Substitutions in an antibody Fv against a Lactobacillales domain protein

The target is a domain protein from Lactobacillales: MTTDVEKQDVTTVFWTNVEWHLENKGWTWRNAFGYQGSIYKQKQSNISLAKVQEVATKLGIDDYAILFEEIPEIREVSK

The starting Fv, with heavy (HC) and light (LC) chains each numbered sequentially: VH: QVQLVQSGAEVKKPGASVKVSCKASGYTFANYRMHWVRQAPGQGLEWMGYIYPLFDSTKYNEKFRGKATMTSDTSASTAYMELSSLRSDDTAVYYCARDSGTSYDLHYWGQGTTVTVSS VL: DIVMTQSPSTLSASVGDRVTITCKASQDIMNALAWYQQKPGKAPKLLISDATSLQSGVPSRFSGSGSGTEFTLTISSLQPDDFATYFCQQQFGVKVTFGQGTKLEIK

Co-folded model of the target and the binder:
Amino acid sequence: MTTDVEKQDVTTVFWTNVEWHLENKGWTWRNAFGYQGSIYKQKQSNISLAKVQEVATKLGIDDYAILFEEIPEIREVSK
Amino acid sequence: QVQLVQSGAEVKKPGASVKVSCKASGYTFANYRMHWVRQAPGQGLEWMGYIYPLFDSTKYNEKFRGKATMTSDTSASTAYMELSSLRSDDTAVYYCARDSGTSYDLHYWGQGTTVTVSS
Amino acid sequence: DIVMTQSPSTLSASVGDRVTITCKASQDIMNALAWYQQKPGKAPKLLISDATSLQSGVPSRFSGSGSGTEFTLTISSLQPDDFATYFCQQQFGVKVTFGQGTKLEIK
Repeated sequence: MTTDVEKQDVTTVFWTNVEWHLENKGWTWRNAFGYQGSIYKQKQSNISLAKVQEVATKLGIDDYAILFEEIPEIREVSK
Repeated sequence: QVQLVQSGAEVKKPGASVKVSCKASGYTFANYRMHWVRQAPGQGLEWMGYIYPLFDSTKYNEKFRGKATMTSDTSASTAYMELSSLRSDDTAVYYCARDSGTSYDLHYWGQGTTVTVSS
Repeated sequence: DIVMTQSPSTLSASVGDRVTITCKASQDIMNALAWYQQKPGKAPKLLISDATSLQSGVPSRFSGSGSGTEFTLTISSLQPDDFATYFCQQQFGVKVTFGQGTKLEIK
């Protein structure tokens, strides 16, 4: 039983984790993903399993489960 | 509406330090990068770096690494920039500016803080 | 560093003129370019994002064009309120850089 009132949306969690990795690498959305970066940065794009693989490959991530870890800051500021 | 209000003008002697504040309102402070941009008298704009509270991350223009220290206090919705070992060529207007959250377009700017370094 | 070079450095024009300011990037930055207007004693104001996207509240006489390495800001019919300094800014890399500025003066 979770102690949280609301769960984070999985699409937002995914794209926010992507942003964290971009921040760590010193990459912008544009230089990582080209023109699609302008869309992804809004954190609302639908994700397919193929998209998850594509993004994980770009970020050098073998364990793509880490892109779905909940981020506590999102829960506190999601208004 | 988004507002960025900076601390007042400072006059300093060479070798001193100064800490400029930028108090933000009208948005969720942690979710957006706060950039610092300087403008020497009669000169163009020079990006110094940003702080991104969401990830507790800072990025510095290498020119200002060791000179500038950017911090924030999320509970006070305030960003800070400290300049150390001031020299006369640090005389400038220092702006804080918030980006769009999705790009580095600087949508909102503080009024600027004039730092004058003179003997 | 991605170097942004503006031309001209100073431009004299009259009310009603069509003016063009050019910004050249030292590498392909796609459409990752913004334009700012700055009046004396004031903070810069964002005019255009993504090379061509006009910001809310900016008059339609302002337009942006270009991609890759060359970009243009155009004011189709200069108004008295438009005399200012204009800066381009790239955001392709994490290190943001500005052009040196173009001062638009009344002739």

Every judgment of binding here rests on the interfaces of predicted structures, so structures and outcomes alike are computed rather than measured.

The first design combines HC S57G, HC Y104R and LC F92G. HC S57 hydrogen-bonds to target E23, HC Y104 rests on target T28, and LC F92 lies against target R30 and N31. Predicted binding is far weaker than at the start, with no reliable pose. The glycines may remove useful surface, but no single substitution can be blamed.

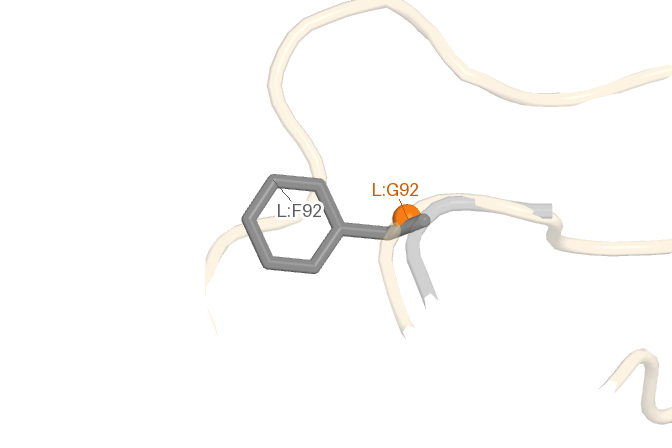
LC F92G, with the old binder laid onto the new pose, shows the old side chain in gray and the new in orange; target residues, blue in other close-ups, are out of range. Here and below, any dashes link polar atoms that lie close in one sampled model; only those that persist from model to model count as bonds in the text.

HC Y52R replaces a CDR-H2 tyrosine that lies against target E19 and hydrogen-bonds to it. The design ranks far lower and cannot be placed with confidence. Although arginine complements glutamate in charge, the site seems to depend on the tyrosine's ring and hydroxyl.

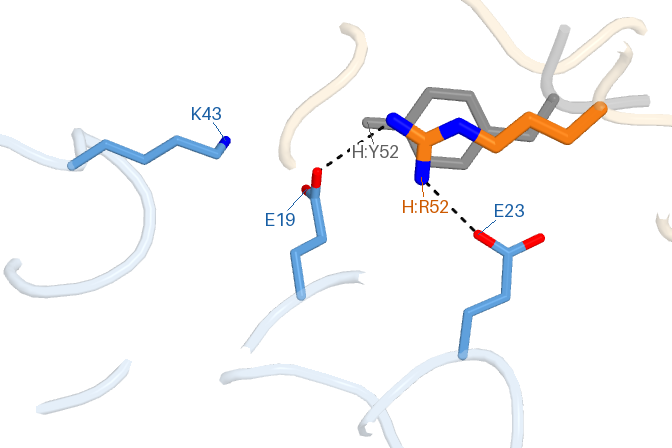
HC Y52R with target E19, E23 and K43.

Next come HC N31Q, HC Y52H and HC L54F. HC N31 has no stable contact, HC Y52 bonds to target E19, and HC L54 grazes target T16, E19 and E73. This set greatly underperforms in silico, so the start remains the working design. The pose is uncertain; histidine may fall short of the tyrosine's reach, though the other changes could also matter.

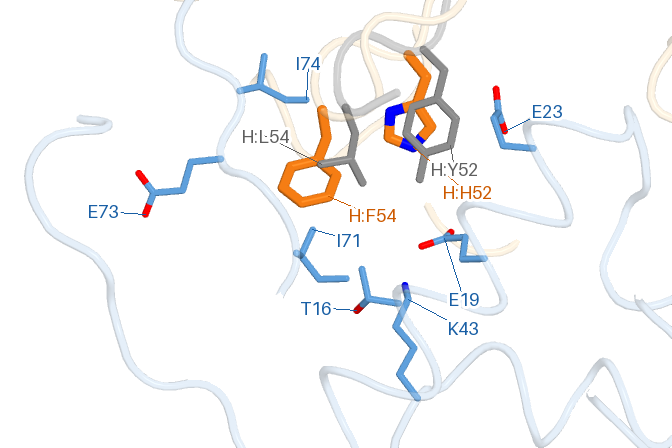
HC L54F and HC Y52H with target residues including T16, E19, E23 and I74.

HC A30L alters a CDR-H1 residue with no lasting contact, while HC K59R replaces a CDR-H2 lysine bonded to the backbone of target E23. Predicted binding is stronger, and this becomes the working design. HC L30 brushes target R75 and V77, and HC R59 keeps the backbone bond. The pose shifts: the HC R33 salt bridge moves from target E19 to E23, and the HC N31 backbone bonds to target K41. The gain may come from this repositioning.

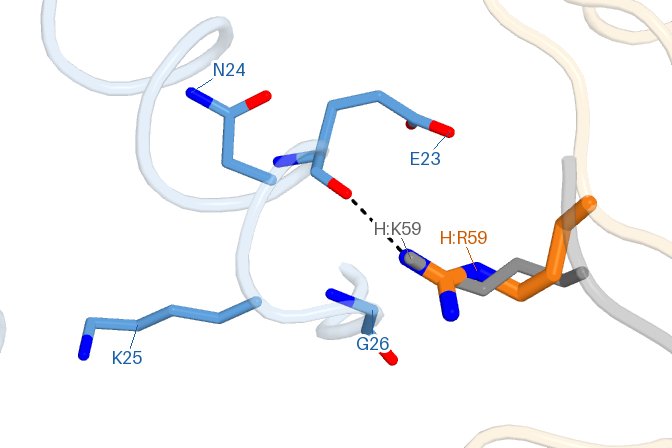
HC K59R with target E23, N24, K25 and G26.

HC Y52W is paired with LC N31V. The tyrosine now hydrogen-bonds to both target E19 and K41, while the CDR-L1 asparagine skims target R30. The pair ranks far below the working design and yields no dependable pose. Tryptophan is bulkier and lacks the hydroxyl, so aromatic character alone may not suffice.

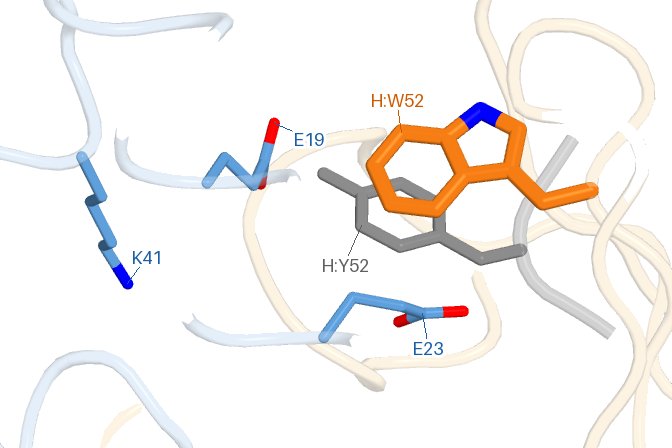
HC Y52W with target E19, E23 and K41.

HC G101W and HC T102Y, both in CDR-H3, accompany LC D50V. HC G101 lightly touches target E19, W29 and K41, HC T102 nestles against target W29, S38 and K41, and LC D50 forms a salt bridge with target R30. Predicted binding is much weaker, with no trustworthy pose. Two large rings could crowd the loop, and valine cannot replace the charge pair.

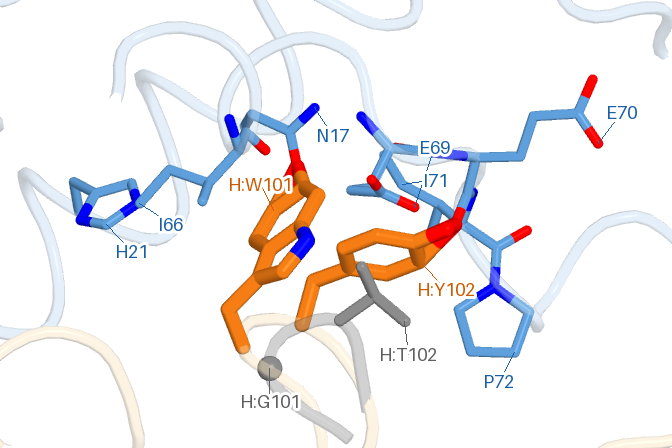
HC T102Y and HC G101W, with the old binder laid onto the new pose, near target residues including N17, H21 and E69.

Another design carries HC R33N, HC D56M and LC D50E. The original residues form salt bridges with target E23, R75 and R30, respectively. It underperforms by a wide margin in silico, and its placement is unresolved. Removing two charges and lengthening the side chain of a third plausibly disrupts the electrostatic match.

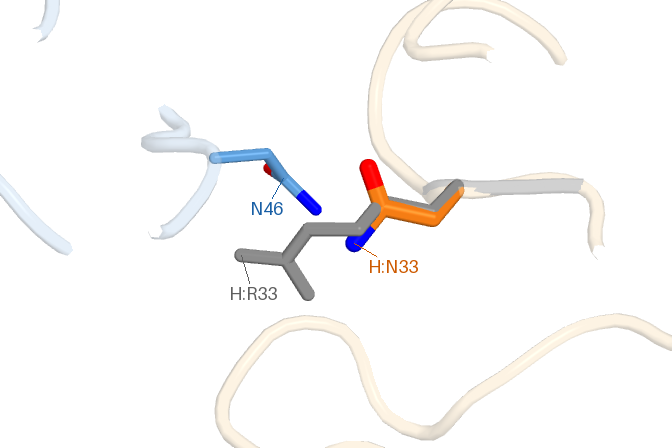
HC R33N with target N46, the old binder laid onto the new pose.

In CDR-H1, HC T28L replaces a residue without a steady partner, and HC L30Y replaces one that brushes target R75 and V77. The design ranks lower. HC L28 now rests on target V77 and HC Y30 on target R75, but the pose shifts, HC R33 returns to target E19, and HC N31 loses target K41. The added peripheral packing may draw the binder from a better position.

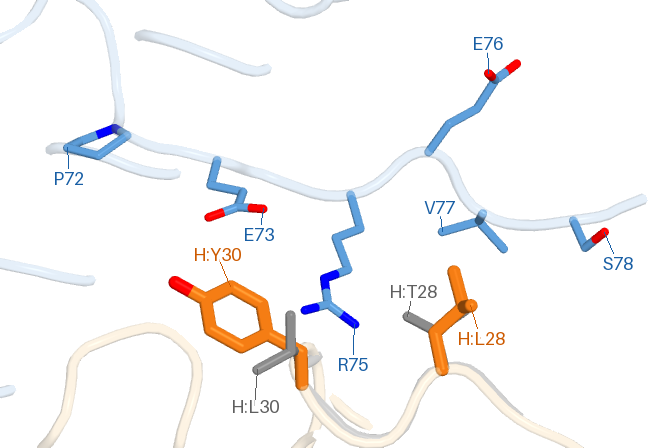
HC L30Y and HC T28L, with the old binder laid onto the new pose, near target residues including R75 and V77.

HC Y104T shrinks the CDR-H3 residue lying on target T28. It outperforms the working design in silico and is carried forward. The threonine hardly reaches target T28, but HC S57 regains its bond to target E23, HC L54 meets target I74, and LC V94 forms a backbone bond with target G26. A smaller side chain here probably lets other loops settle closer.

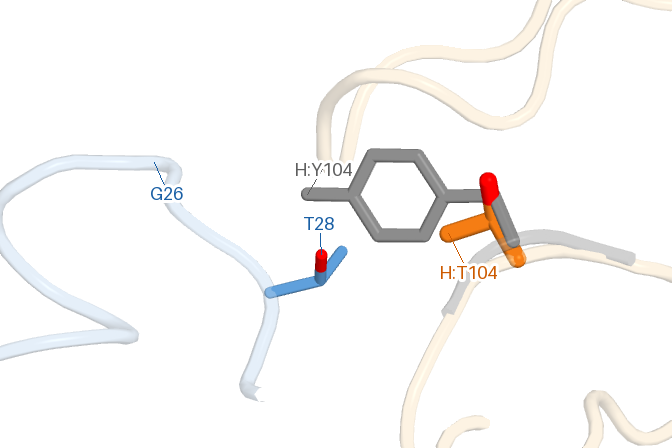
HC Y104T with target G26 and T28.

HC Y52R, HC R59F and HC G101D are tried together. HC Y52 bonds to target E19 and K41, HC R59 bonds to the backbone of target E23 and N24, and HC G101 grazes target W29 and K41. Predicted binding is far weaker, and no convincing pose emerges. HC Y52R may be enough to explain this, and phenylalanine also lacks arginine's hydrogen-bond donors.

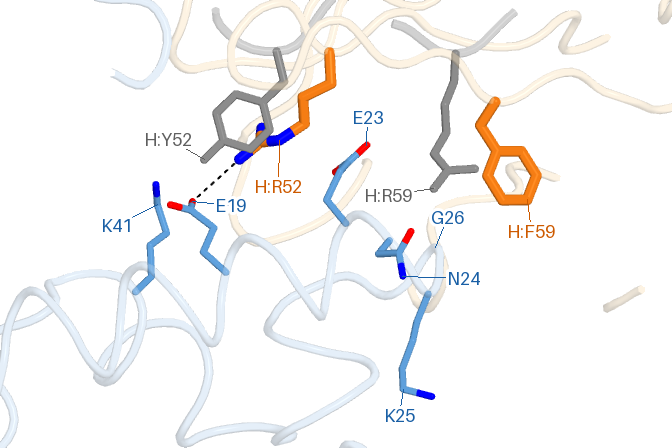
HC Y52R and HC R59F with target residues including E19, E23, N24 and K41.

HC G101S, on its own, adds a small side chain where glycine skims target W29 and K41. This ranks lower. The serine presses against target K41, which suggests that space is tight in this loop arrangement or that glycine's flexibility helps.

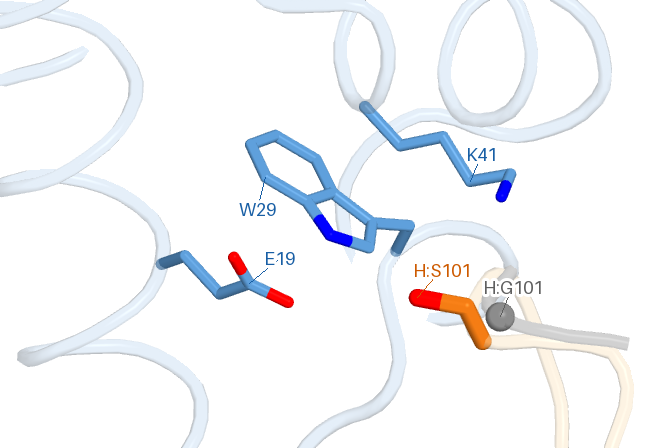
HC G101S with target E19, W29 and K41.

HC T102I comes with LC N31D and LC G93S. HC T102 sits against target S38 and K41, LC N31 grazes target R30, and LC G93 brushes target G26, T28 and N31. Predicted binding is essentially unchanged, and the working design stays. The isoleucine adds packing on target W29 and the aspartate pairs with target R30, but LC V94 loses contacts with target G26 and W27. Gains and losses may cancel.

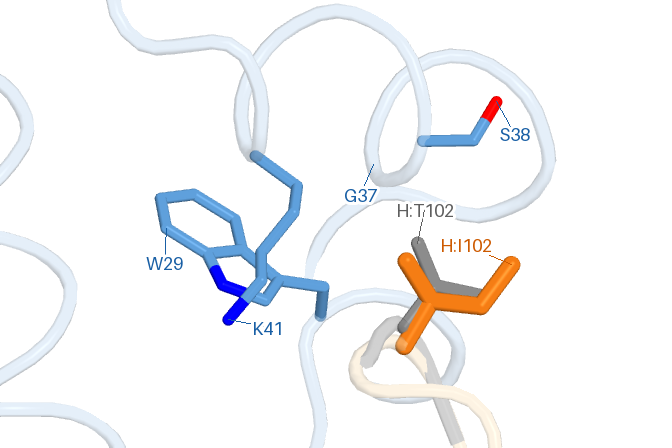
HC T102I with target W29, G37, S38 and K41.

HC L54V shortens a residue resting on target I74, and HC G101E puts an acid where glycine lies near target W29 and K41. The pair underperforms in silico. Valine keeps its contact, but the glutamate forms no salt bridge, and HC T102 loses its packing on target K41. The added side chain may disturb CDR-H3.

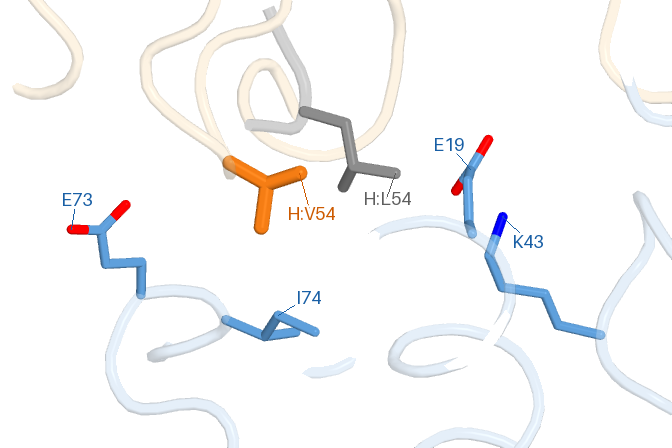
HC L54V with target E19, K43, E73 and I74.

HC R59K restores lysine where arginine bonds to the backbone of target E23 and N24. The design ranks about level, and arginine is retained. Lysine keeps the backbone bond to target E23 and adds a salt bridge with it, so either long, basic side chain appears to serve.

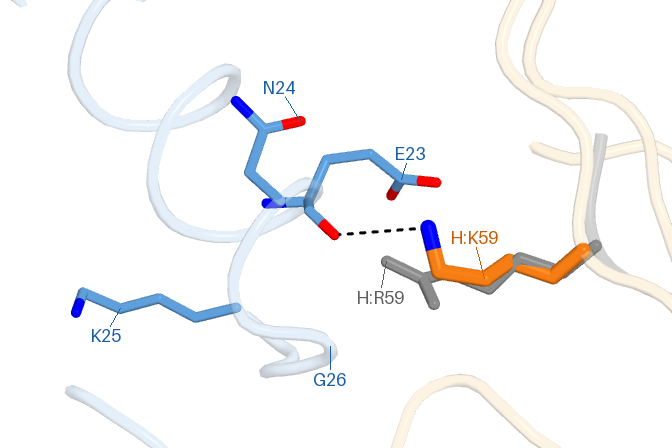
HC R59K with target E23, N24, K25 and G26.

The next design combines HC M34I, HC G101S and HC S103E. HC M34 has no stable contact, HC G101 skims target W29 and K41, and HC S103 lightly touches target T28 and R30. It ranks higher, and all three substitutions enter the working design. HC E103 forms a salt bridge with target K41, lies against T28 and bonds to the W29 backbone, despite the like charge of target E19 nearby. HC Y32 also meets target K41, while HC T102 gives up its backbone bonds. Since HC G101S alone ranks lower and HC I34 makes no steady contact, the glutamate is a plausible contributor, but it is never tested alone.

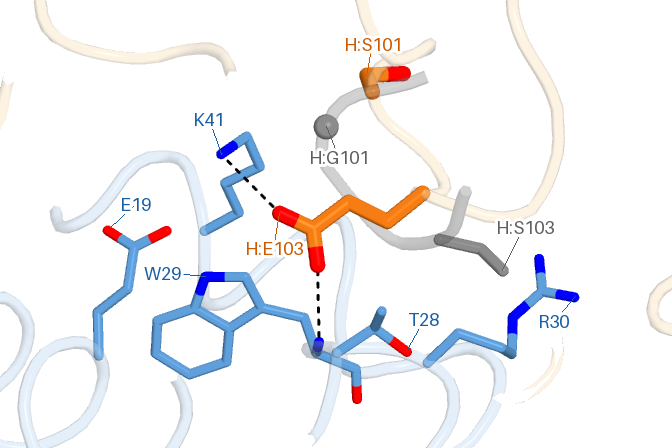
HC S103E and HC G101S with target E19, T28, W29, R30 and K41.

HC Y52R is combined with LC G93T. The tyrosine links target E19 and K41, and the CDR-L3 glycine grazes target G26, T28 and N31. Predicted binding is far weaker. The arginine makes salt bridges with target E19 and E23, yet the pose shifts and HC N31 and HC Y32 both lose target K41. New charge pairs apparently cannot make up for the network around the tyrosine.

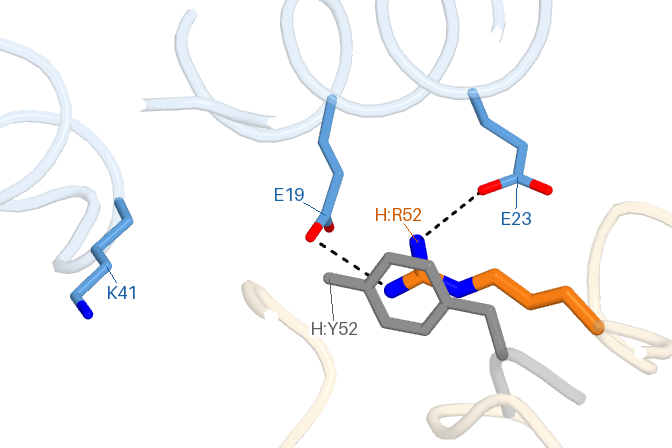
HC Y52R with target E19, E23 and K41.

HC E103T, HC T104Y and LC V94I alter both CDR3 loops. HC E103 pairs with target K41, HC T104 rests on target R30, and LC V94 lies against target G26 and W27. The design ranks far lower. The salt bridge disappears, HC Y104 returns to target T28, and LC I94 only brushes target K25 and G26. The lost charge and the added bulk could both contribute.

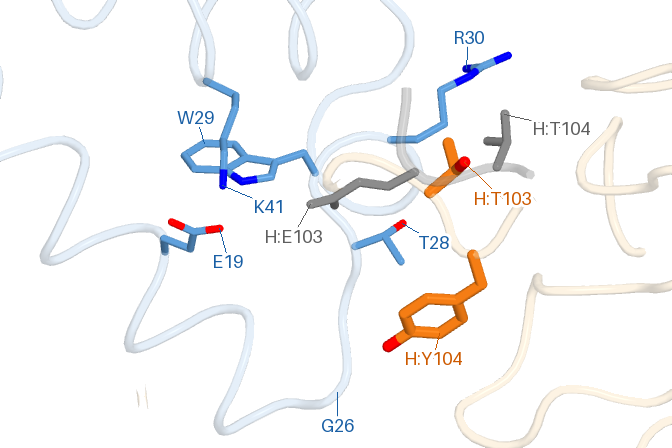
HC E103T and HC T104Y with target residues including T28, W29, R30 and K41.

HC L30T changes a residue now without steady contact, and HC T102P changes one that skims target R30 and S38. In silico, the pair underperforms heavily. HC T30 meets target V77 and HC P102 lies on target W29 and K41, but the pose shifts, and target K41 loses its hydrogen bonds to HC N31 and HC Y52. Proline's rigid backbone may reshape CDR-H3, though its effect is not isolated.

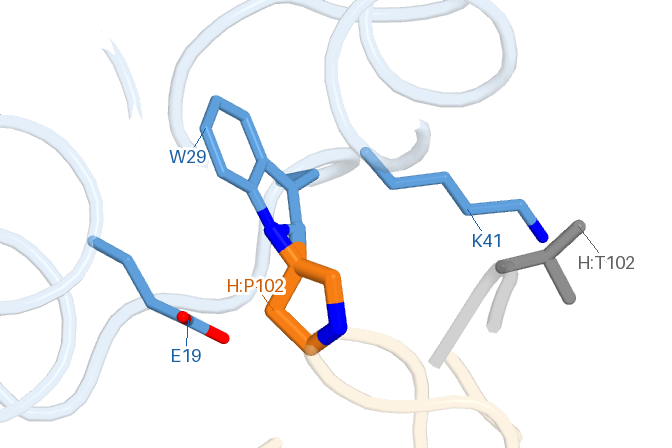
HC T102P with target E19, W29 and K41, the old binder laid onto the new pose.

The best design overall carries HC A30L, HC M34I, HC K59R, HC G101S, HC S103E and HC Y104T. Its modelled interface is confident, and its predicted binding is far stronger than that of the start.

Its sequence is: VH: QVQLVQSGAEVKKPGASVKVSCKASGYTFLNYRIHWVRQAPGQGLEWMGYIYPLFDSTRYNEKFRGKATMTSDTSASTAYMELSSLRSDDTAVYYCARDSSTETDLHYWGQGTTVTVSS VL: DIVMTQSPSTLSASVGDRVTITCKASQDIMNALAWYQQKPGKAPKLLISDATSLQSGVPSRFSGSGSGTEFTLTISSLQPDDFATYFCQQQFGVKVTFGQGTKLEIK

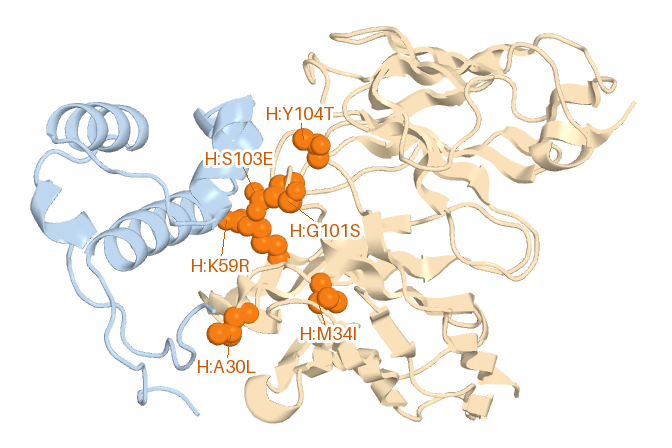
The whole final complex, with the target pale blue, the binder pale orange and the side chains that differ from the start as orange spheres.

The predictions favor a binder that engages target E19, E23 and K41 together. Tyrosine at HC 52 touches all three, and every design replacing it ranks far lower. Target E23 is met by basic and hydroxyl-bearing residues: HC R33, HC Y50, HC S57, and arginine or lysine at HC 59. Beside them, hydrophobic HC F55 covers the target helix around W20, and HC L54 rests on target I74.

In CDR-H3, the favored combination has glutamate at HC 103 to reach target K41, a compact threonine at HC 104 and a small residue at HC 101. The higher-ranking designs also keep acidic LC D50 against target R30, LC F92 beside target N31, and LC V94 on target G26 and W27, although these positions are changed only in combinations.

The predictions disfavor large or acidic residues at HC 101 and designs that remove established salt bridges. They also disfavor new contacts, whether peripheral packing or extra charge pairs, that come at the cost of the hydrogen bonds around target K41.